# Substitutions in a minibinder against a peptidase M15A domain protein

A phenylalanine in a target loop lay beside the binder's second helix, in a site that also offered an aspartate, a tyrosine and several aliphatic side chains. The target was a peptidase M15A C-terminal domain-containing protein from Pseudomonadota, and its partner was a 94-residue minibinder.

Target sequence: MNLKLSFHPEFCQDTLCHSDTALRCGLDNSCPPELLDNLGRLSALLGDIHRSLNICTGALKVNSGFRAEALNEKVGGVPNSQHCVGLAADVVCPEFGSPYDLALAIAQLPCEFDQLILEFGKWVHVSAAPLGQTPRRECLSIFSKDEGYLEGIVKR

Starting binder: LPEPFKQMSLGARAKLIVIRLKLAFERVGQYTPEVAAMIEKLKRLVAANDAAMFEVYEALIKRYRKYNKKEADFFQAMVEELRRKYERAQRRAQ

A model of the two together, with the target as the first chain:
Amino acid sequence: MNLKLSFHPEFCQDTLCHSDTALRCGLDNSCPPELLDNLGRLSALLGDIHRSLNICTGALKVNSGFRAEALNEKVGGVPNSQHCVGLAADVVCPEFGSPYDLALAIAQLPCEFDQLILEFGKWVHVSAAPLGQTPRRECLSIFSKDEGYLEGIVKR
Amino acid sequence: LPEPFKQMSLGARAKLIVIRLKLAFERVGQYTPEVAAMIEKLKRLVAANDAAMFEVYEALIKRYRKYNKKEADFFQAMVEELRRKYERAQRRAQ
């Protein structure tokens, strides 16, 4: 068994690479083979979060996972986004609570996230660390580009 | 008590305490079938917003205390804050 390429059933390649924007715009958002190890690490992290939150199948929803460079530009993502290397996903879980509630809950789990960011009050960006790097467990919030990143999970 | 916890919605707080209790029992190797049954009962009561959840929280914390008193004290504080918010919400609904 190749554990590096095993994906959690709820967070498979199809789920992590799906983009309505890419489909509408005719963009290829397939994850390149060299990033599949990263995507597998992200899948495992999301699986740990899903299990720890003890929620129904499909309740932790991935709004955006892997973003090919063209898709990232289309959606206004930052250069060098963790999404572009297959290490980040934007998630929500209305069954659990608001994006703020979700971010705070994830911050208190023992899971090994690298960054946890409450973005615009609308979703939670969660990322895995690259192989060989210690996860930072860094918690941030951003409500506008002008204001930039704030330390911690902040309620507005 | 952490300030961010106090700012969570009532429902999310209740669910988070269940999650943390389960993890705590797992960490000490005491997520026995009996504890698991209590956690499942608690999960149902929380989903129903049923005041009986507080009795189950207290029973679980009492069991956990012999493994980690400081952590049990923290759980007790979380549950007491949840109870205060729950009681305020019940008064406003009536």
């Amino acid at each position: 068994m190749n554990l590096k390429l095993s994906f959690h059933p709820e967070f498979c390649q199809d789920t992590l690479c799906h983009s309505d924007t890419a489909l509408r715009c005719g963009l290829d958002n397939s994850c390149p083979p060299e990033l599949l190890d990263n995507l597998g690490r992200l899948s495992a992290l999301l699986g740990d979060i899903h299990r720890s939150l003890n929620i129904c199948t499909g309740a932790l929803k991935v709004n955006s996972g892997f973003r090919a460079e063209a898709l990232n530009e289309k959606v206004g993502g930052v250069p060098n986004s963790q999404h572009c290397v297959g290490l980040a996903a934007d998630v929500v879980c209305p069954e659990f609570g608001s994006p703020y509630d979700l971010a705070l809950a994830i911050a208190q789990l023992p899971c090994e996230f690298d960054q946890l960011i409450l973005e615009f009050g609308k979703w939670v960006h969660v990322s895995a660390a690259p192989l060989g790097q210690t996860p930072r467990r860094e918690c941030l919030s951003i409500f506008s580009k002008d204001e930039g990143y704030l330390e911690g999970i902040v309620k507005r | 008590l952490p300030e961010p916890f106090k700012q969570m919605s009532l429902g999310a707080r209740a669910k988070l305490i269940v999650i943390r209790l389960k993890l705590a029992f797992e960490r000490v190797g005491q997520y026995t079938p009996e504890v698991a049954a209590m956690i499942e009962k608690l999960k149902r009561l929380v989903a129903a917003n049923d005041a009986a959840m507080f009795e189950v929280y207290e029973a679980l914390i009492k069991r956990y205390r012999k493994y980690n008193k400081k952590e049990a004290d923290f759980f007790q504080a979380m549950v007491e804050e949840l109870r205060r918010k729950y009681e305020r919400a019940q008064r406003r609904a009536q």

All structures and binding outcomes here were computed, not measured. Each step altered the incumbent, the best binder up to that point.

## Step 1: Histidine in place of Arg20

Arg20, in the binder's second helix, hydrogen-bonded to target Gln108. The binder with histidine there was predicted to roughly match the incumbent, which stayed. Histidine kept the bond and also rested against Gln108, suggesting that arginine's length and charge were dispensable.

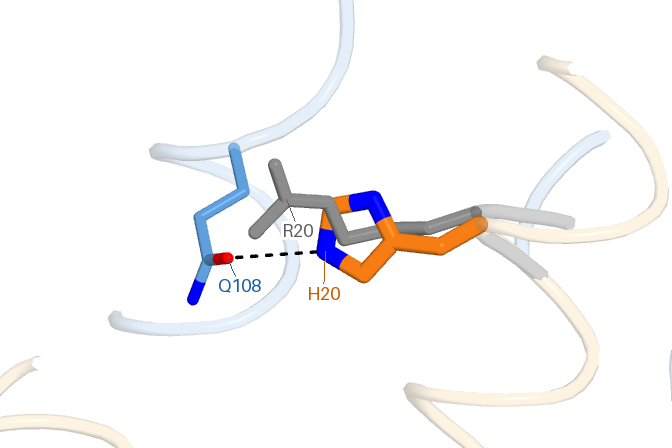
Histidine (orange) in place of Arg20 (gray), with target Gln108 (blue). Dashes in these pictures mark polar contacts in a single prediction; a bond that most other predictions lack is treated as absent in the text.

## Step 2: Isoleucine, arginine and valine in place of Pro4, Leu16 and Ile19

Pro4, in the first helix, touched target Leu104 and made a backbone hydrogen bond to target Tyr100. In the second helix, Leu16 met target Ala105 and Ile19 met target Leu53. Set against the incumbent, the variant was a far weaker predicted binder and was dropped. It had no reliable placement on the target, possibly because arginine brought charge to a nonpolar contact.

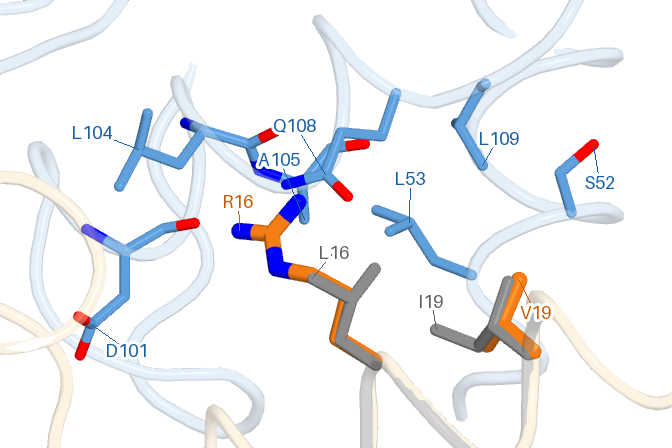
Arginine and valine in place of Leu16 and Ile19, overlaid on the earlier pose near target Leu53 and Ala105.

## Step 3: Glutamate, serine and tryptophan in place of Met8, Ala12 and Lys15

Met8, in the loop after the first helix, lay against target Asp101 and Leu104. In the second helix, Ala12 touched target Phe96 and Asp101, while Lys15 touched Phe96 and hydrogen-bonded to the backbone of target Glu95. Bearing these substitutions, the binder was expected to bind far less strongly and was discarded. No dependable complex emerged. Repulsion between glutamate and Asp101 was one plausible cause.

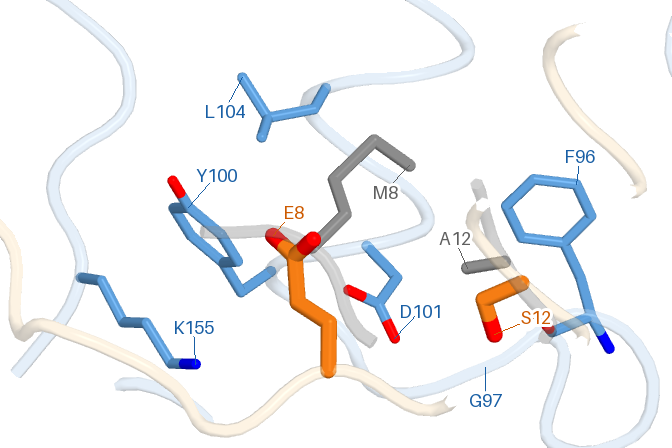
Glutamate and serine in place of Met8 and Ala12, overlaid on the earlier pose near target Phe96 and Asp101.

## Step 4: Isoleucine, phenylalanine and histidine in place of Pro4, Met8 and Lys15

Pro4 contacted target Tyr100 and Leu104, Met8 target Asp101 and Leu104, and Lys15 target Glu95 and Phe96. The prediction for replacing all three was essentially no change from the incumbent, which remained.

The binder shifted. Ile4 lacked the Tyr100 bond, Phe8 additionally reached target Ala105, and His15 kept the Glu95 bond. Binder Gln7 lost contacts while binder Lys43 and Ala47 gained some, so gains may have offset losses.

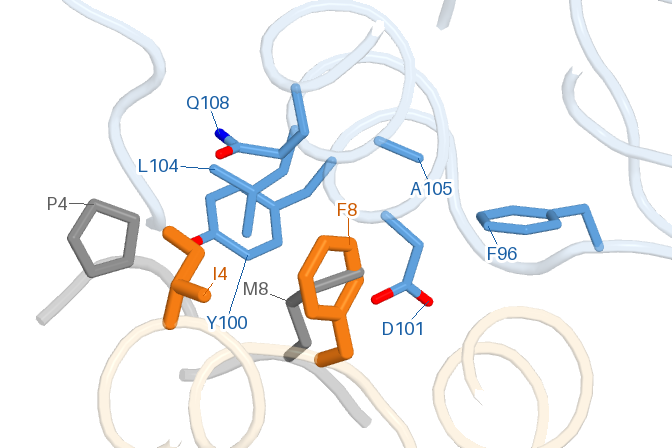
Phenylalanine and isoleucine in place of Met8 and Pro4, with target Tyr100, Asp101, Leu104 and Ala105.

## Step 5: Proline in place of Ala12

Ala12 sat against target Phe96 and Asp101. The binder with proline was predicted to underperform the incumbent and was set aside. Both contacts survived, so they did not explain the loss. Proline, which lacks an amide hydrogen, may have strained the helix.

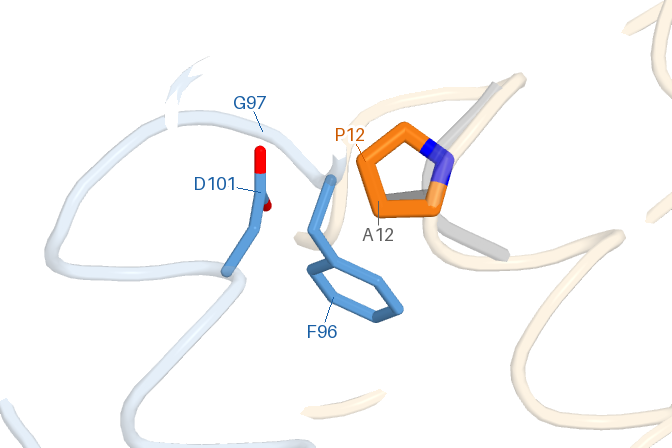
Proline in place of Ala12, with target Phe96, Gly97 and Asp101.

## Step 6: Tryptophan, tyrosine and threonine in place of Gln7, Leu16 and Ile19

Gln7, ending the first helix, hydrogen-bonded to target Tyr100 and, through its backbone, to target Lys155. Leu16 and Ile19 covered target Ala105 and Leu53. This variant was a much weaker predicted binder than the incumbent and was not kept. Its position was unresolved, but the aromatic rings may have crowded the interface, and threonine offered less nonpolar surface.

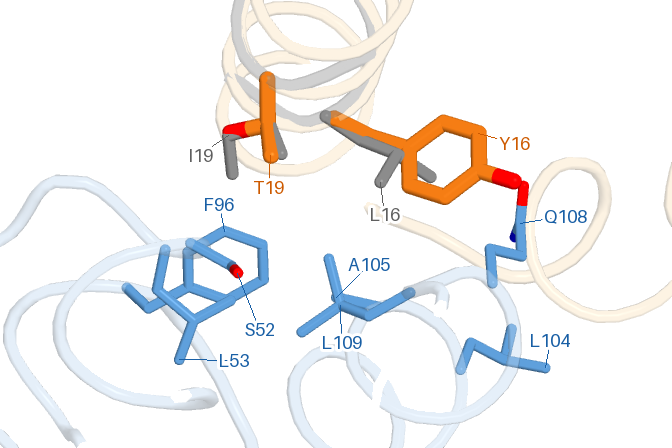
Threonine and tyrosine in place of Ile19 and Leu16, overlaid on the earlier pose near target Leu53 and Ala105.

## Step 7: Glutamine in place of Pro4

Pro4 met target Tyr100 and Leu104, but its side chain could form no hydrogen bond. Bearing glutamine, the binder was predicted to bind more strongly and became the incumbent. Gln4 preserved both contacts and added a hydrogen bond to the backbone of target Ile153, a likely source of the gain.

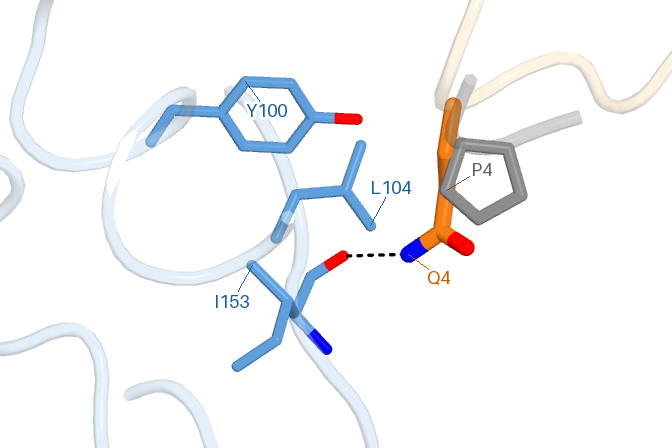
Glutamine in place of Pro4, with target Tyr100, Leu104 and Ile153.

## Step 8: Phenylalanine, glutamine and threonine in place of Gln4, Leu16 and Ile19

Gln4 bridged target Tyr100 and Ile153, Leu16 now touched target Ala105 and Gln108, and Ile19 met target Leu53. The computed result was a large regression, and the incumbent stood. The variant could not be placed with confidence. Phenylalanine had no side-chain bond to offer, and the two polar residues probably weakened the second helix's hydrophobic face.

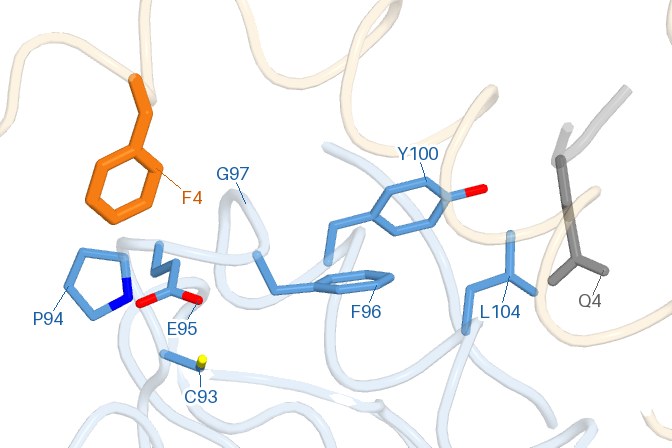
Phenylalanine in place of Gln4, overlaid on the earlier pose, with target Phe96, Tyr100 and Leu104.

## Step 9: Phenylalanine, threonine and valine in place of Gln4, Phe5 and Leu16

Gln4 bonded to target Tyr100 and Ile153, its neighbor Phe5 grazed target Leu104, and Leu16 met target Ala105 and Gln108. The binder with these substitutions was predicted to fall far short of the incumbent and was dropped. With no trustworthy pose the cause stayed open, though valine may have been too short to replace leucine.

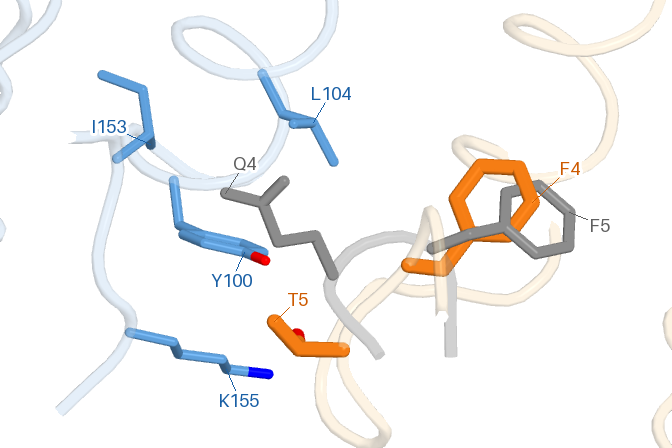
Phenylalanine and threonine in place of Gln4 and Phe5, overlaid on the earlier pose near target Tyr100, Leu104 and Ile153.

## Step 10: Glycine, leucine and lysine in place of Gln7, Arg13 and Ala59

Gln7 now leaned on target Tyr100 and Lys155. Neither Arg13, in the second helix, nor Ala59, in the fourth, touched the target consistently. The variant was a stronger predicted binder than the incumbent, and all three substitutions were carried forward.

Gly7 retained the backbone bond to Lys155, and binder Phe5 settled against target Leu104 and Gln108. Glycine may have let the first helix seat better, but no substitution was tested alone.

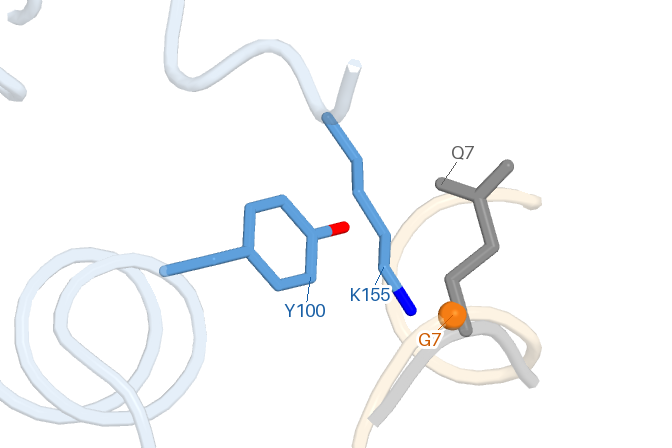
Glycine in place of Gln7, with target Tyr100 and Lys155.

## Step 11: Aspartate, arginine and valine in place of Gln4, Lys15 and Ile19

Gln4 and Lys15 bonded to the target backbone at Ile153 and Glu95, respectively, and Ile19 touched target Leu53. Bearing these substitutions, the binder was expected to bind much less strongly and was discarded.

Arg15 kept lysine's contacts and Val19 touched target Ser52 and Leu53, but Asp4 lost the Ile153 bond. Aspartate is shorter than glutamine and lacks its amide donor, which may have contributed.

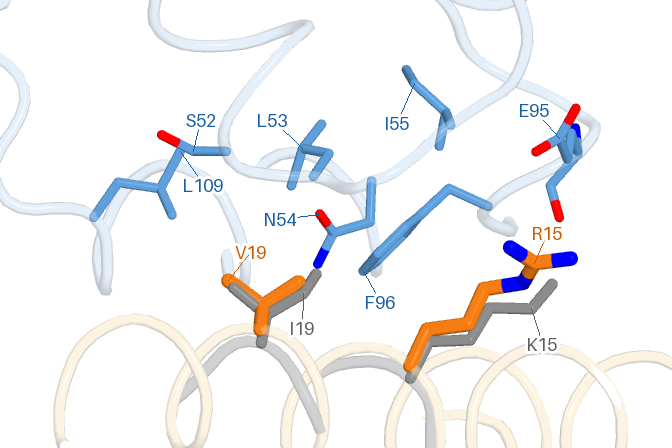
Arginine and valine in place of Lys15 and Ile19, with target Ser52, Leu53, Glu95 and Phe96.

## Step 12: Threonine in place of Ala12

The methyl group of Ala12 fitted against target Phe96 and Asp101. The prediction for threonine was a steep regression, leaving the incumbent in place. No credible pose remained, suggesting that the space was too tight for a branched, polar side chain.

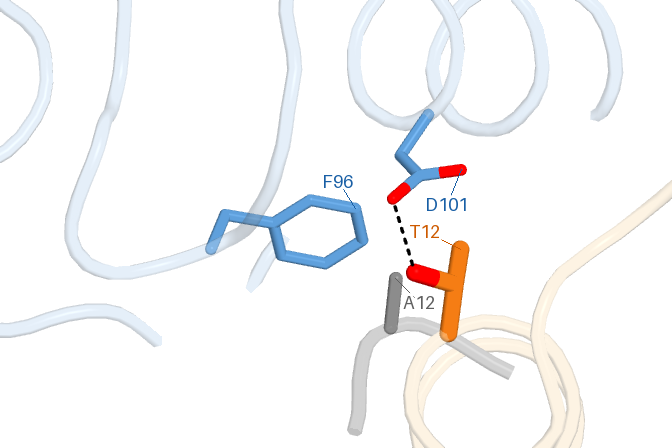
Threonine in place of Ala12, with target Phe96 and Asp101.

## Step 13: Serine in place of Phe5

Phe5 lay across target Leu104 and Gln108. The binder with serine was predicted to underperform the incumbent and was not kept. Ser5 only brushed those residues, and binder Gln4 lost both its Leu104 contact and its bond to target Ile153. The ring probably helped position the first helix.

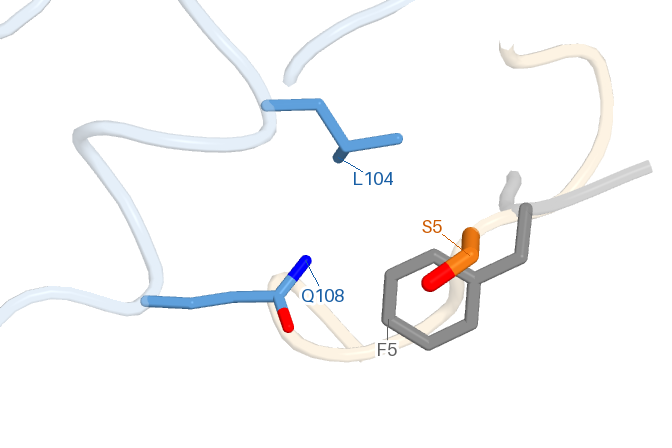
Serine in place of Phe5, with target Leu104 and Gln108.

## Step 14: Leucine, alanine and tryptophan in place of Ala12, Lys15 and Ile19

Ala12 and Lys15 both touched target Phe96, and Ile19 met target Leu53. Set against the incumbent, the variant was a far weaker predicted binder and was dropped. Its placement was uncertain. Crowding at binder position 12 would agree with the threonine result, although the other substitutions could also have mattered.

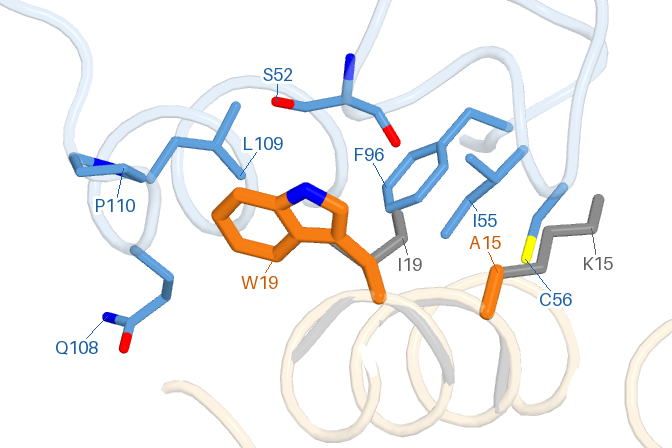
Tryptophan and alanine in place of Ile19 and Lys15, overlaid on the earlier pose near target Ile55, Cys56 and Phe96.

## Step 15: Serine in place of Leu16

Leu16 rested on target Ala105 and Gln108. Bearing serine, the binder was predicted to bind far less strongly, and the incumbent stayed. This substitution alone left no reliable complex, probably because small, polar serine could not replace leucine's hydrophobic packing.

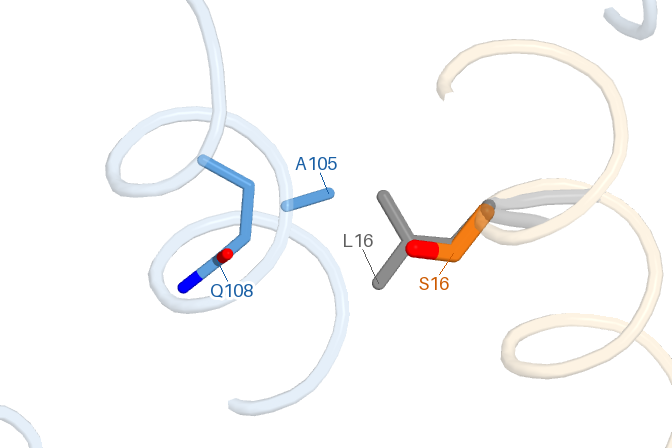
Serine in place of Leu16, overlaid on the earlier pose near target Ala105 and Gln108.

## Step 16: Arginine, leucine and histidine in place of Lys15, Arg20 and Lys22

Along the second helix, Lys15 contacted target Glu95 and Phe96, Arg20 bonded to target Gln108, and Lys22 had no lasting target partner. The computed result was an improvement, and this variant became the incumbent.

Arg15 lay against target Cys56, Thr57 and Phe96 and bonded to the Phe96 backbone. Leu20 rested on Gln108, and His22 reached target Ile55. The broader contact plausibly explained the joint gain.

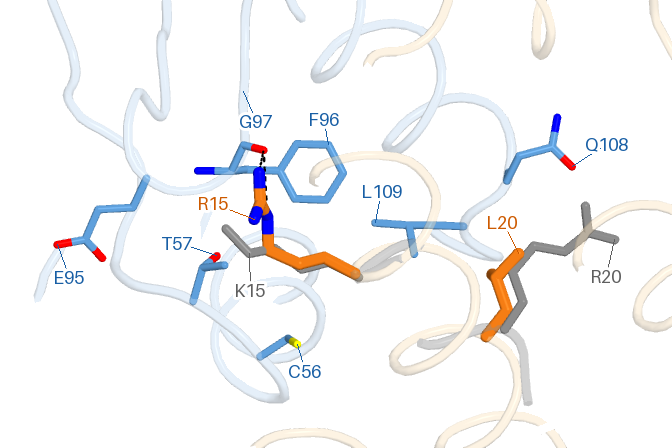
Arginine and leucine in place of Lys15 and Arg20, with target Cys56, Thr57, Phe96 and Gln108.

## Step 17: Lysine in place of Arg15

Arg15 spanned target Cys56, Thr57 and Phe96. The binder with lysine restored was predicted to roughly match the incumbent, so arginine stayed. Lysine touched Cys56 and Phe96 and bonded to the backbone of target Glu95. The preceding gain therefore probably came from binder Leu20, His22 or both.

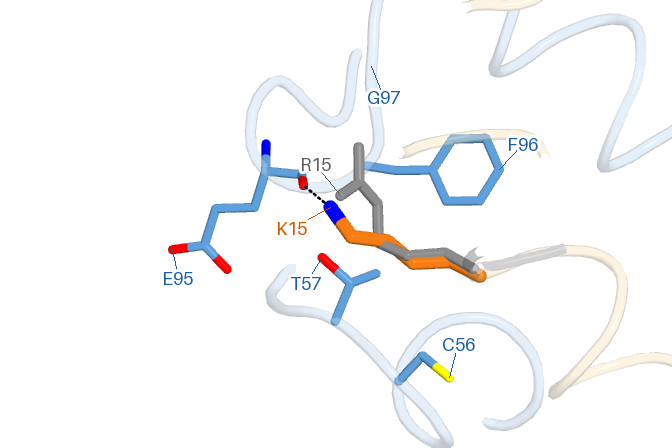
Lysine in place of Arg15, with target Cys56, Thr57, Glu95 and Phe96.

## Step 18: Serine in place of Met8, methionine in place of Leu16 and His22

Met8 touched target Phe96, Asp101 and Leu104, Leu16 target Ala105 and Gln108, and His22 target Ile55. The variant was a much weaker predicted binder than the incumbent and was discarded.

Met16 met target Leu104 and Ala105, but Ser8 only skimmed the surface and Met22 held no steady contact. Binder Ser9 lost its hydrogen bonds to Asp101, and binder Ala12 left Phe96. Met8 may have braced the loop, though its effect was not isolated.

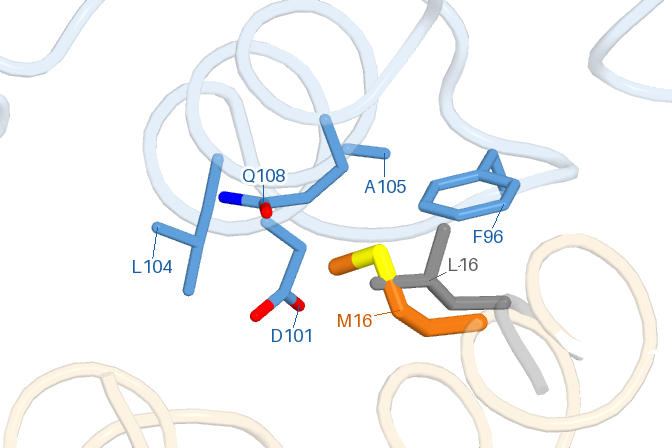
Methionine in place of Leu16, with target Leu104, Ala105 and Gln108.

## The resulting binder

The best design came from step 16 and was predicted to bind far better than the start. It carried Gln4, Gly7, Leu13, Arg15, Leu20, His22 and Lys59.

Final binder: LPEQFKGMSLGALARLIVILLHLAFERVGQYTPEVAAMIEKLKRLVAANDAAMFEVYEKLIKRYRKYNKKEADFFQAMVEELRRKYERAQRRAQ

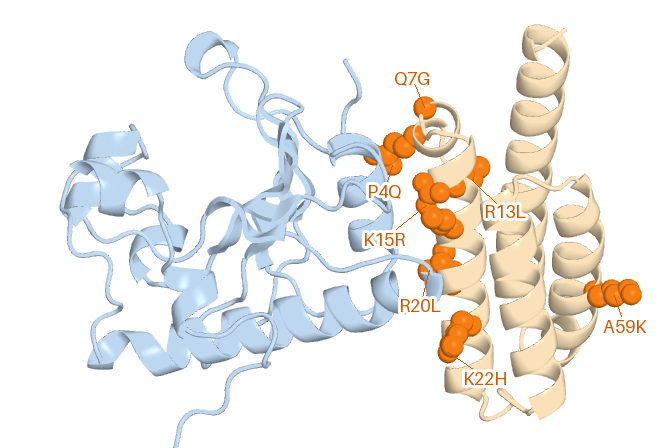
The final complex, with the target pale blue, the binder pale orange and side chains that differ from the start as orange spheres.

## What the predictions favored

On the binder's second helix, the predictions favored a small alanine at position 12 against target Phe96 and Asp101, and leucine at 16 against target Ala105 and Gln108. Position 15 accepted lysine or arginine, both long enough to lie along Phe96 and bond to the target backbone. Ile19 covered the patch around target Leu53, and Leu20 and His22 extended this face to target Gln108 and Ile55.

In the first helix and loop, they favored glutamine at 4 to reach the backbone of target Ile153, with phenylalanine at 5 for support. Position 7 needed no side chain to bond to target Lys155. A large nonpolar residue seemed to suit position 8, beside the bonds from binder Ser9 to target Asp101.

The clearest things to avoid were proline or threonine at 12 and serine at 5 or 16. Every variant that replaced Leu16 or Ile19, or made position 8 polar, was also predicted to bind far more weakly, though positions 8 and 19 were only ever changed alongside others.